# Nanobody replacements against a DUF600 protein

The target is a DUF600 domain-containing protein from Bacillaceae.

Target sequence: MFSIEQIKYIYCSYEEGLISNDFFYNINGKIVERHKLNDALINVENKDDFSYDTSVVRQKAIVKIINEDIKEMIKLCKEYNREMPTEIKLVYDVKTNKLTTDYKYELVHTIDSDETASSVARRWFEQVKREHI

Starting nanobody, numbered sequentially rather than by an antibody scheme: QVQLQESGGGLVQPGGSLRLSCAASGSTFFIITMGWYRQVPGKERELVATIASNGDTNFADSARGRFTISRGNAKNTVYLQMNNLKPEDTAVYYCWSKRVLFLPRETWGQGTQVTVSS

The predicted pose of the binder on its target:
């Protein structure tokens, strides 16, 4: 089904040696958490009774793939004497086949005792959600 | 990781048709492009066709107009329809996928033989 609009948002934090990631989606204009993809099908004509696999097993598999790539990137940065980003935001638009990334090299969550990598990722989700209302 | 399984190869007469299938399994979430390469013994693998997640296709000059490429409903299966086959199309055909996240990665199938005998 080439007409299904999906955008994947991937958040990565690497501060003080600690890897964290999170991800969320835009499904046909609706911004949804990774476990709530099927909420985007509510009030949409779904002639094939299609649903997404939102199981914990599937989500952990995706997290593992993301972490494996981050670990390899760390290895390559060390090998080539390059600084590893502390924050990576990756957006992949399936419809347009376009990938964009945004890097930061300064501390993001560590500087504020009230923040974690998860809270920063959550703020990005809420920002994207507000921008799509 | 990703595993690719090809099927549909075989022996065909010149002017005939074959349809190759490739099923991707495992960690397919970040696959952005799938396609087919082929290799004649003693030569380098060469591109035949690719299809991106958005449906955009690309063909080698030798395949354009004779071959079509498509994805299945789940988008983890790719089909290469080869029409008007010629003896020079004889090769091992490899399914190929490209995953891009922070680092590009490629995966290859084990190959399926296509033989076009005159």
């Amino acid at each position: 089904m080439f007409s299904i609009e999906q955008i994947k948002y991937i958040y990565c934090s690497y501060e003080e040696g600690l890897i964290s990631n999170d991800f969320f989606y835009n499904i046909n204009g609706k911004i949804v958490e990774r476990h709530k993809l099927n909420d985007a099908l509510i009030n949409v004509e779904n002639k094939d009774d299609f649903s997404y696999d939102t199981s914990v097993v599937r989500q952990k598999a995706i997290v593992k793939i993301i972490n494996e790539d981050i670990k390899e990137m760390i290895k390559l940065c060390k090998e080539y004497n390059r600084e590893m980003p502390t924050e990576i935001k990756l957006v992949y638009d399936v419809k347009t086949n376009k990938l964009t990334t945004d890097y930061k090299y300064e501390l993001v969550h560590t500087i504020d005792s009230d923040e974690t990598a998860s809270s920063v990722a959550r703020r990005w989700f809420e920002q994207v959600k507000r921008e799509h209302i | 990781q990703v595993q690719l399984q090809e099927s549909g190869g075989g022996l065909v007469q010149p002017g005939g048709s074959l349809r190759l299938s490739c099923a991707a399994s495992g960690s397919t979430f970040f696959i952005i492009t799938m396609g087919w390469y082929r290799q004649v013994p003693g030569k380098e693998r060469e591109l035949v066709a690719t299809i991106a997640s958005n449906g955009d296709t690309n063909f080698a000059d030798s395949a354009r107009g004779r071959f079509t490429i498509s994805r299945g409903n789940a988008k983890n299966t790719v089909y290469l329809q080869m029409n008007n086959l010629k003896p020079e199309d004889t090769a091992v055909y490899y399914c190929w996928s490209k995953r891009v996240l922070f680092l590009p990665r490629e995966t290859w199938g084990q190959g399926t033989q296509v033989t076009v005998s005159s």

All structures and binding changes here are computed from modelled interfaces, not measured.

## The CDR loops and the target helix

Step 1 applies Ser27→Ala + Leu101→Gly + Phe102→Arg to the nanobody, and predicted affinity falls sharply. In the starting design, Ser27 rests on target Ile65, Leu101 covers target Ile65, Ile66 and Leu90, and Phe102 sits among target Cys12, Ile70, Ile88 and Leu90. The variant cannot be placed reliably. Removing one hydrophobic side chain and putting a charge into a nonpolar pocket are both plausible costs.

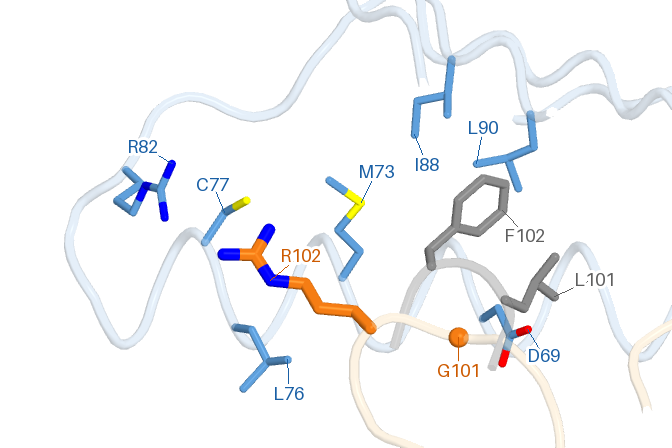
Phe102→Arg and Leu101→Gly by target Asp69, Met73, Ile88 and Leu90, with old side chains gray, new ones orange and target residues blue. Throughout, dashed lines are the polar contacts of just the one model drawn; only those that persist from model to model count as bonds in the text.

Step 2, Phe30→Leu + Ser53→Trp + Asn54→Lys, is expected to give a much weaker binder. Phe30 in CDR1 originally spans target Ile10, Ile62, Ile65 and Ile66. In CDR2, Ser53 hydrogen-bonds to target Tyr92, and Asn54 to the backbone of target Lys95. No dependable pose emerges, but leucine may cover the isoleucines less well, and the larger CDR2 residues may disrupt those bonds.

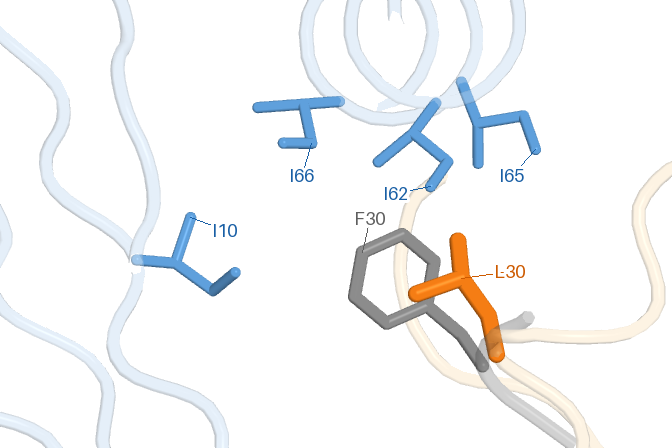
Phe30→Leu, laid onto the earlier pose, with target Ile10, Ile62, Ile65 and Ile66.

With Ala52→Leu + Arg99→Leu + Leu101→Trp in step 3, predicted affinity drops steeply. Ala52 only grazes target Asn97, whereas Arg99 in CDR3 forms a salt bridge with target Asp69 that leucine cannot make. Tryptophan may also be too bulky for the place Leu101 occupies against the helix. The new binding mode is uncertain, so both readings are inferences.

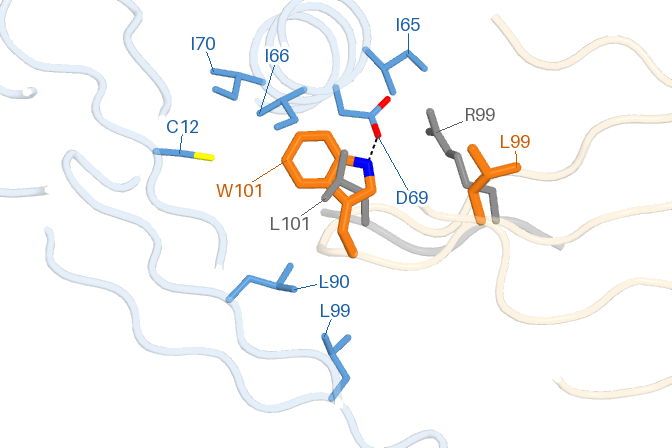
Leu101→Trp and Arg99→Leu near target Ile65, Ile66, Asp69 and Leu90.

Step 4 tries Arg99→Tyr + Arg105→Lys, and the expected result is a far weaker binder. Both arginines pair with target Asp69 in the starting design, and without them the model finds no convincing arrangement. Tyrosine drops one charge, while lysine keeps the other but lacks the broad guanidinium group that suits a carboxylate. Either change could be responsible.

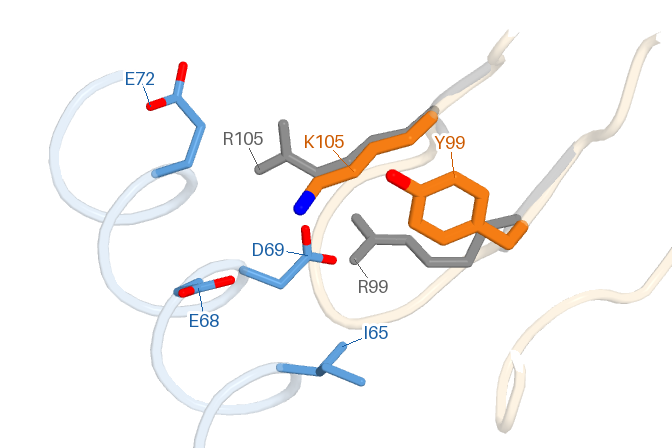
Arg105→Lys and Arg99→Tyr, laid onto the earlier pose, with target Glu68, Asp69 and Glu72.

In step 5, Ile51→Met + Asn54→Leu lowers predicted affinity greatly. Ile51 has no consistent target contact, though it may support the shape of CDR2. Leucine at 54 cannot reproduce the side-chain hydrogen bond to the backbone of target Lys95, a possible cause that the unresolved pose cannot confirm. The starting sequence is still the working design.

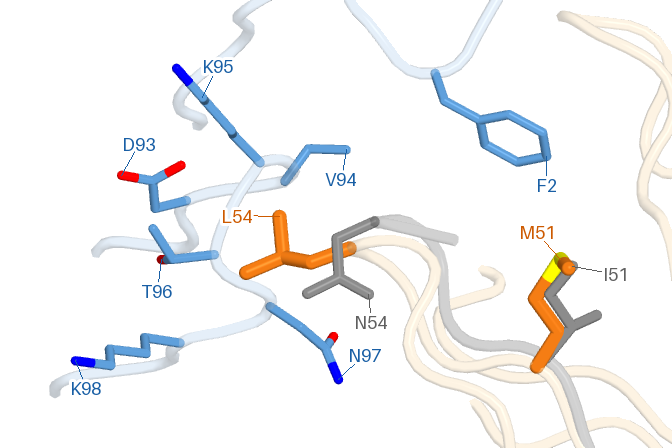
Asn54→Leu and Ile51→Met, laid onto the earlier pose, beside target Val94, Lys95, Thr96 and Asn97.

## Target Arg58 and the pocket around Leu90

Step 6 makes Phe29→Asp + Thr33→Gly, and predicted affinity rises. Phe29 lies against target Lys8, Tyr25 and Ile62. Aspartate keeps the Ile62 contact and the backbone hydrogen bond to Lys8, and adds a salt bridge with target Arg58, which plausibly outweighs the lost packing. Position 33 makes no lasting contact in either form, but glycine could act indirectly, and binder Val100 now reaches target Leu99. Both replacements enter the working design.

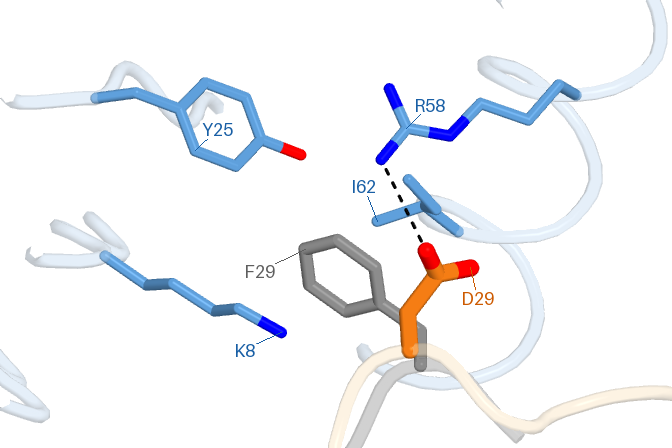
Phe29→Asp with target Lys8, Tyr25, Arg58 and Ile62.

Ser53→Asn + Phe102→Leu, step 7, is expected to make a stronger binder. Ser53 by now only brushes target Tyr92 and Val94, and the longer asparagine restores a hydrogen bond to Tyr92. Leu102 stays in the pocket, giving up target Ile10 and Ile66, gaining Met73 and keeping its backbone bond to Asp69. Binder Ile32 also gains a backbone bond to target Asn97. Polar reach and pocket fit may both contribute, and the pair is carried forward.

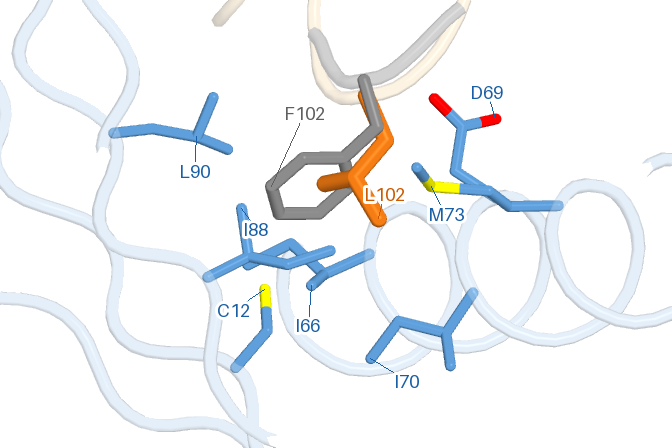
Phe102→Leu among target Cys12, Ile70, Met73, Ile88 and Leu90.

Step 8 combines Ser27→Met + Asp29→Asn + Leu103→Tyr, with a large fall in predicted affinity. Met27 spreads over target Ala61, Ile62 and Ile65, but neutral Asn29 reduces the salt bridge with target Arg58 to a hydrogen bond. Tyr103 loses the backbone bond to target Asp69 and the contact with target Leu76, and binder Ile32 loses its bond to target Asn97. The extra packing apparently cannot repay these losses.

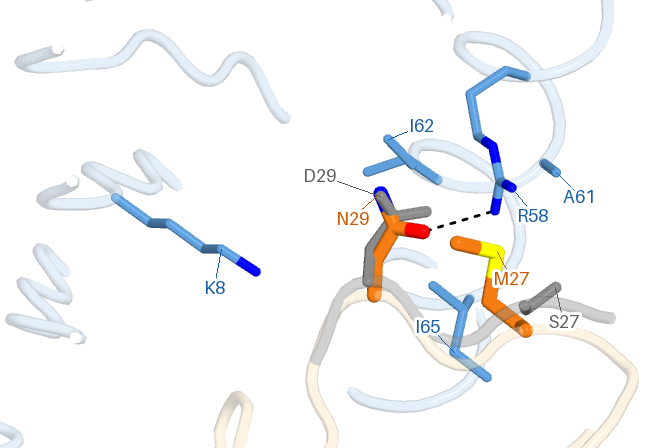
Asp29→Asn and Ser27→Met with target Arg58, Ala61, Ile62 and Ile65.

Step 9, Asp29→Asn + Arg99→Gln, yields a binder expected to be weaker. Asn29 again offers target Arg58 only a hydrogen bond, and Gln99 drops away from target Asp69. Although binder Phe30 picks up target Ile66, neutral amides seem to be poor substitutes for charge at one or both sites.

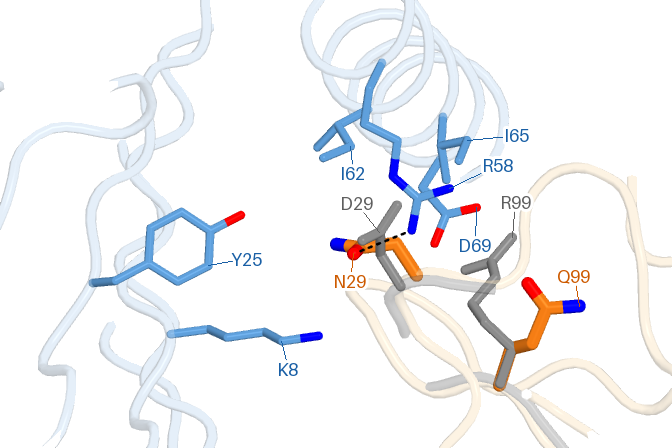
Asp29→Asn and Arg99→Gln with target Lys8, Arg58 and Asp69.

After Asp29→Phe + Leu102→Pro in step 10, predicted affinity falls a long way. Phe29 recovers its original packing at the price of the bridge to target Arg58. Pro102 touches only target Leu90 and has no backbone NH to donate to target Asp69. Binder Leu103 loses its own bond to Asp69, suggesting that proline disturbs the loop tip, and the bond from Ile32 to target Asn97 goes too.

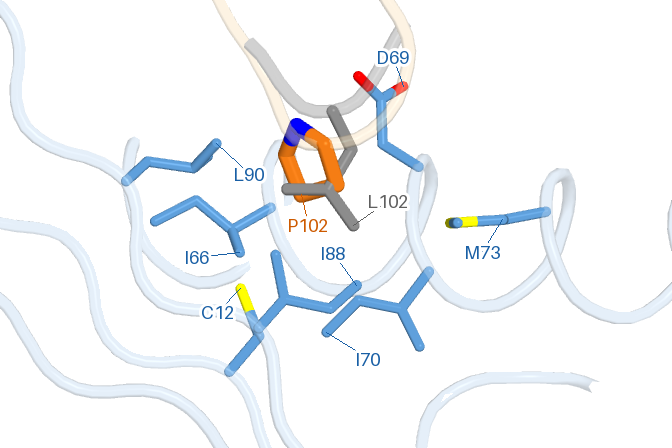
Leu102→Pro with target Cys12, Asp69, Ile70, Ile88 and Leu90.

## The target strands and the CDR3 tip

Step 11 introduces Ile32→Val + Val100→Met + Pro104→Tyr, and predicted affinity goes up. Val32 still meets target Tyr92 but lacks the bond to Asn97. Met100 lies on target Leu99 as valine did, and Tyr104 just skims that residue. Binder Phe30 trades target Lys8 for Ile66. These small shifts do not explain the gain. All three replacements join the working design.

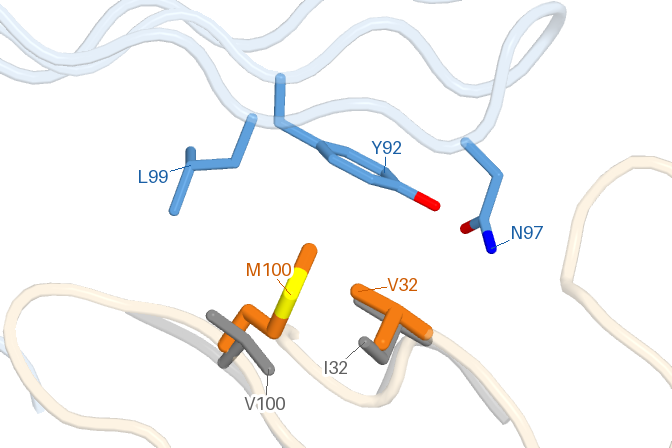
Ile32→Val and Val100→Met with target Tyr92, Asn97 and Leu99.

In step 12, Asn53→Ser + Leu103→Met is expected to weaken binding. Serine loses the hydrogen bond to target Tyr92, while Met103 keeps the contacts of leucine and adds target Met73. The lost bond is the more visible cause and agrees with step 7, though a cost from the more flexible methionine is not excluded.

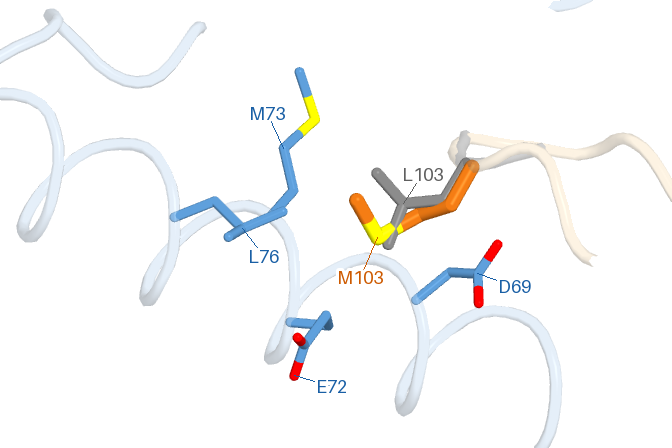
Leu103→Met with target Asp69, Glu72, Met73 and Leu76.

Step 13 tests Asp29→Phe + Leu102→Phe, and predicted affinity falls. Phe29 touches target Arg58 but cannot pair with its charge. Phe102 keeps the backbone bond to target Asp69 and exchanges target Met73 for Ile66, while binder Met100 leaves target Leu99. The missing salt bridge probably matters, but the two effects cannot be separated.

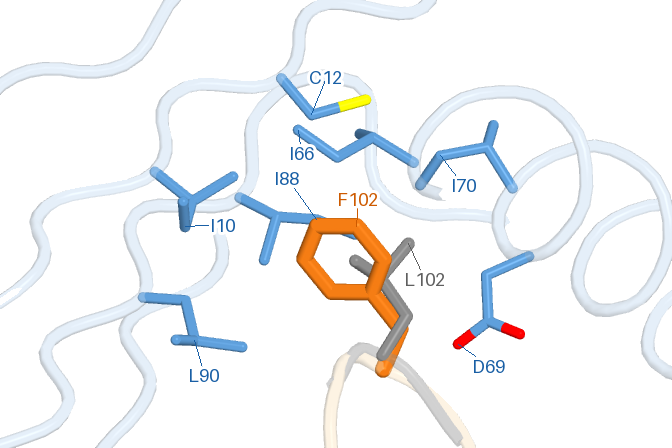
Leu102→Phe with target Cys12, Ile66, Ile70, Ile88 and Leu90.

Step 14, Val32→Ile + Leu102→Phe, also gives an expected weaker binder. Ile32 regains its backbone bond to target Asn97, and Phe102 again contacts target Ile66 instead of Met73. Taken with steps 7 and 13, this suggests that the pocket prefers leucine to a rigid ring, although position 102 never changes alone.

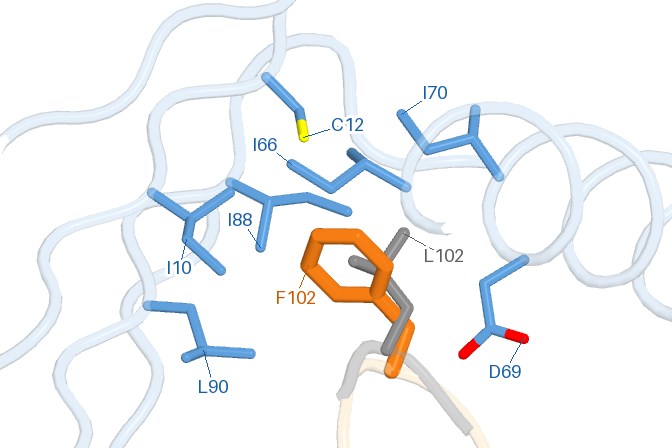
Leu102→Phe with target Ile10, Cys12, Ile66, Asp69 and Leu90.

With Phe30→Ile + Leu102→Tyr + Leu103→Ile in step 15, predicted affinity plunges. Ile30 retains only Ile65 of the target's isoleucine patch, and binder Leu101 loses that same residue. Tyr102 is out of the pocket, faintly touching the target's Tyr103, while binder Ile103 meets only target Met73. Both backbone bonds to target Asp69 are gone. A hydroxyl may be hard to bury here, and the β-branched isoleucines may fit poorly.

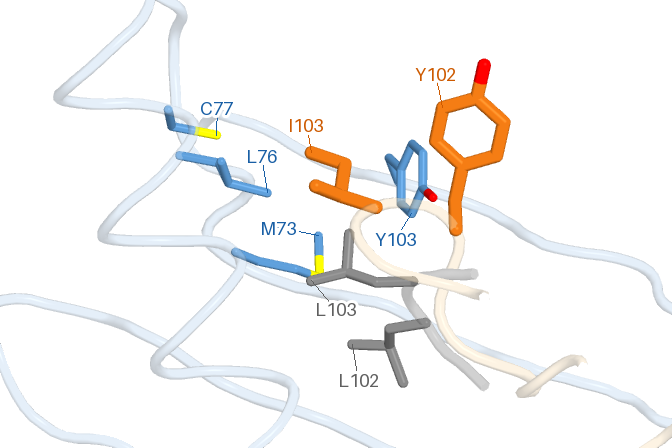
Leu102→Tyr and Leu103→Ile, with the old binder laid onto the new pose, near target Met73, Leu76, Cys77 and Tyr103.

## The helix face from target Arg58 to Asp69

Step 16 makes Val32→Ile + Leu101→Ser, and predicted affinity declines. Position 32 stays on target Tyr92. Ser101 hydrogen-bonds to target Asp69 but no longer covers Ile65 and Ile66, and binder Leu102 and Leu103 lose their backbone bonds to Asp69. Met100 gains target Lys8, Ile10 and Leu90, evidently without compensating. Leu101 may therefore help to position the loop as well as bury surface.

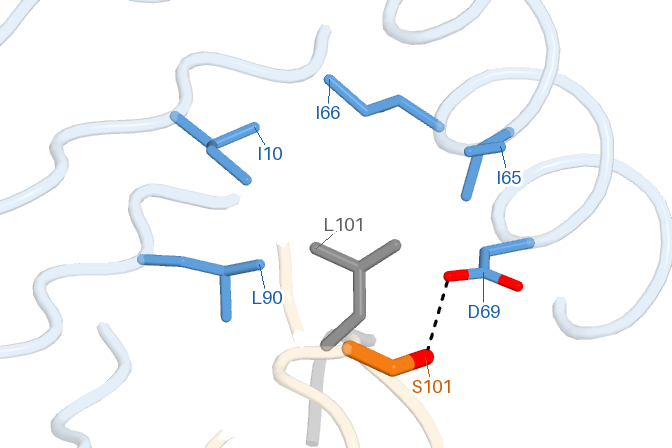
Leu101→Ser with target Ile65, Ile66, Asp69 and Leu90.

Leu101→Lys + Tyr104→Lys, in step 17, is expected to produce a much weaker binder. Tyr104 has little contact to lose, whereas Leu101 lies on target Ile65, Ile66 and Asp69. The variant has no trustworthy pose, but a charge over the two isoleucines is a likely penalty, even with an aspartate nearby.

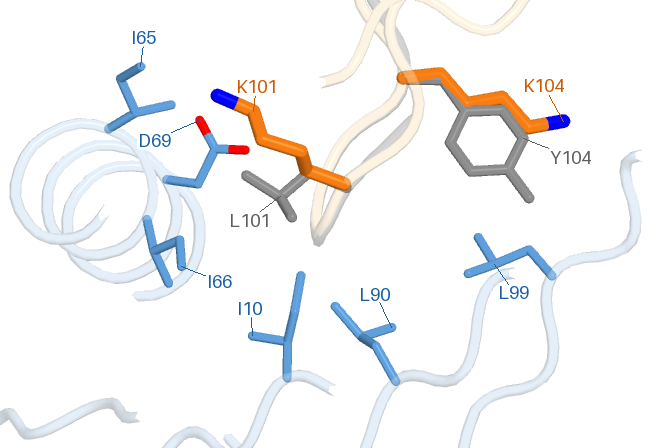
Leu101→Lys and Tyr104→Lys with target Ile65, Ile66, Asp69 and Leu99.

Step 18 tries Asp29→Ile + Arg99→His, and predicted affinity falls heavily. Ile29 keeps the backbone bond to target Lys8 and the contact with Ile62, but not the bridge to Arg58. His99, shorter than arginine and mostly neutral, fails to hold target Asp69. As in step 9, losing both salt bridges is the probable cost.

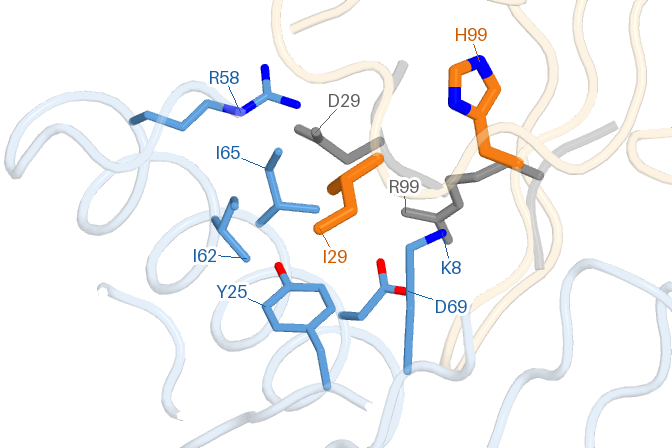
Asp29→Ile and Arg99→His with target Lys8, Arg58, Ile62 and Asp69.

## The whole interface

The best design is the working design from step 11, carrying Phe29→Asp + Ile32→Val + Thr33→Gly + Ser53→Asn + Val100→Met + Phe102→Leu + Pro104→Tyr. It is expected to be a much stronger binder than the start, and its interface is modelled with confidence.

Final sequence: QVQLQESGGGLVQPGGSLRLSCAASGSTDFIVGMGWYRQVPGKERELVATIANNGDTNFADSARGRFTISRGNAKNTVYLQMNNLKPEDTAVYYCWSKRMLLLYRETWGQGTQVTVSS

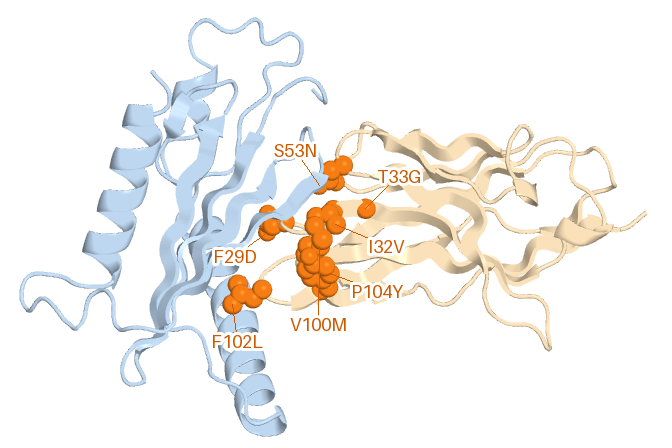
The final complex, with the target pale blue, the binder pale orange and side chains that differ from the start as orange spheres.

The predictions favor a hydrophobic centre on the binder. Phe30 and Leu101 cover the isoleucines of the target helix, Leu102 fills the pocket between helix and strands, and Leu103 reaches target Leu76. They also favor surrounding target Asp69 with salt bridges from binder Arg99 and Arg105 and backbone hydrogen bonds from positions 102 and 103.

At the edges, the favored binder has an acidic residue at 29 facing target Arg58, and asparagines at 53 and 54 for target Tyr92 and the Lys95 backbone. Binder Val32, Gly33, Met100 and Tyr104 accompany predicted gains, but their roles are unclear.

The predictions disfavor neutralizing the salt bridges, putting polar or charged residues at 101, placing proline, tyrosine or arginine at 102, and shrinking Phe30. Because every step changes several residues, these preferences are firmest where the pattern repeats, at binder positions 29, 99, 101 and 102.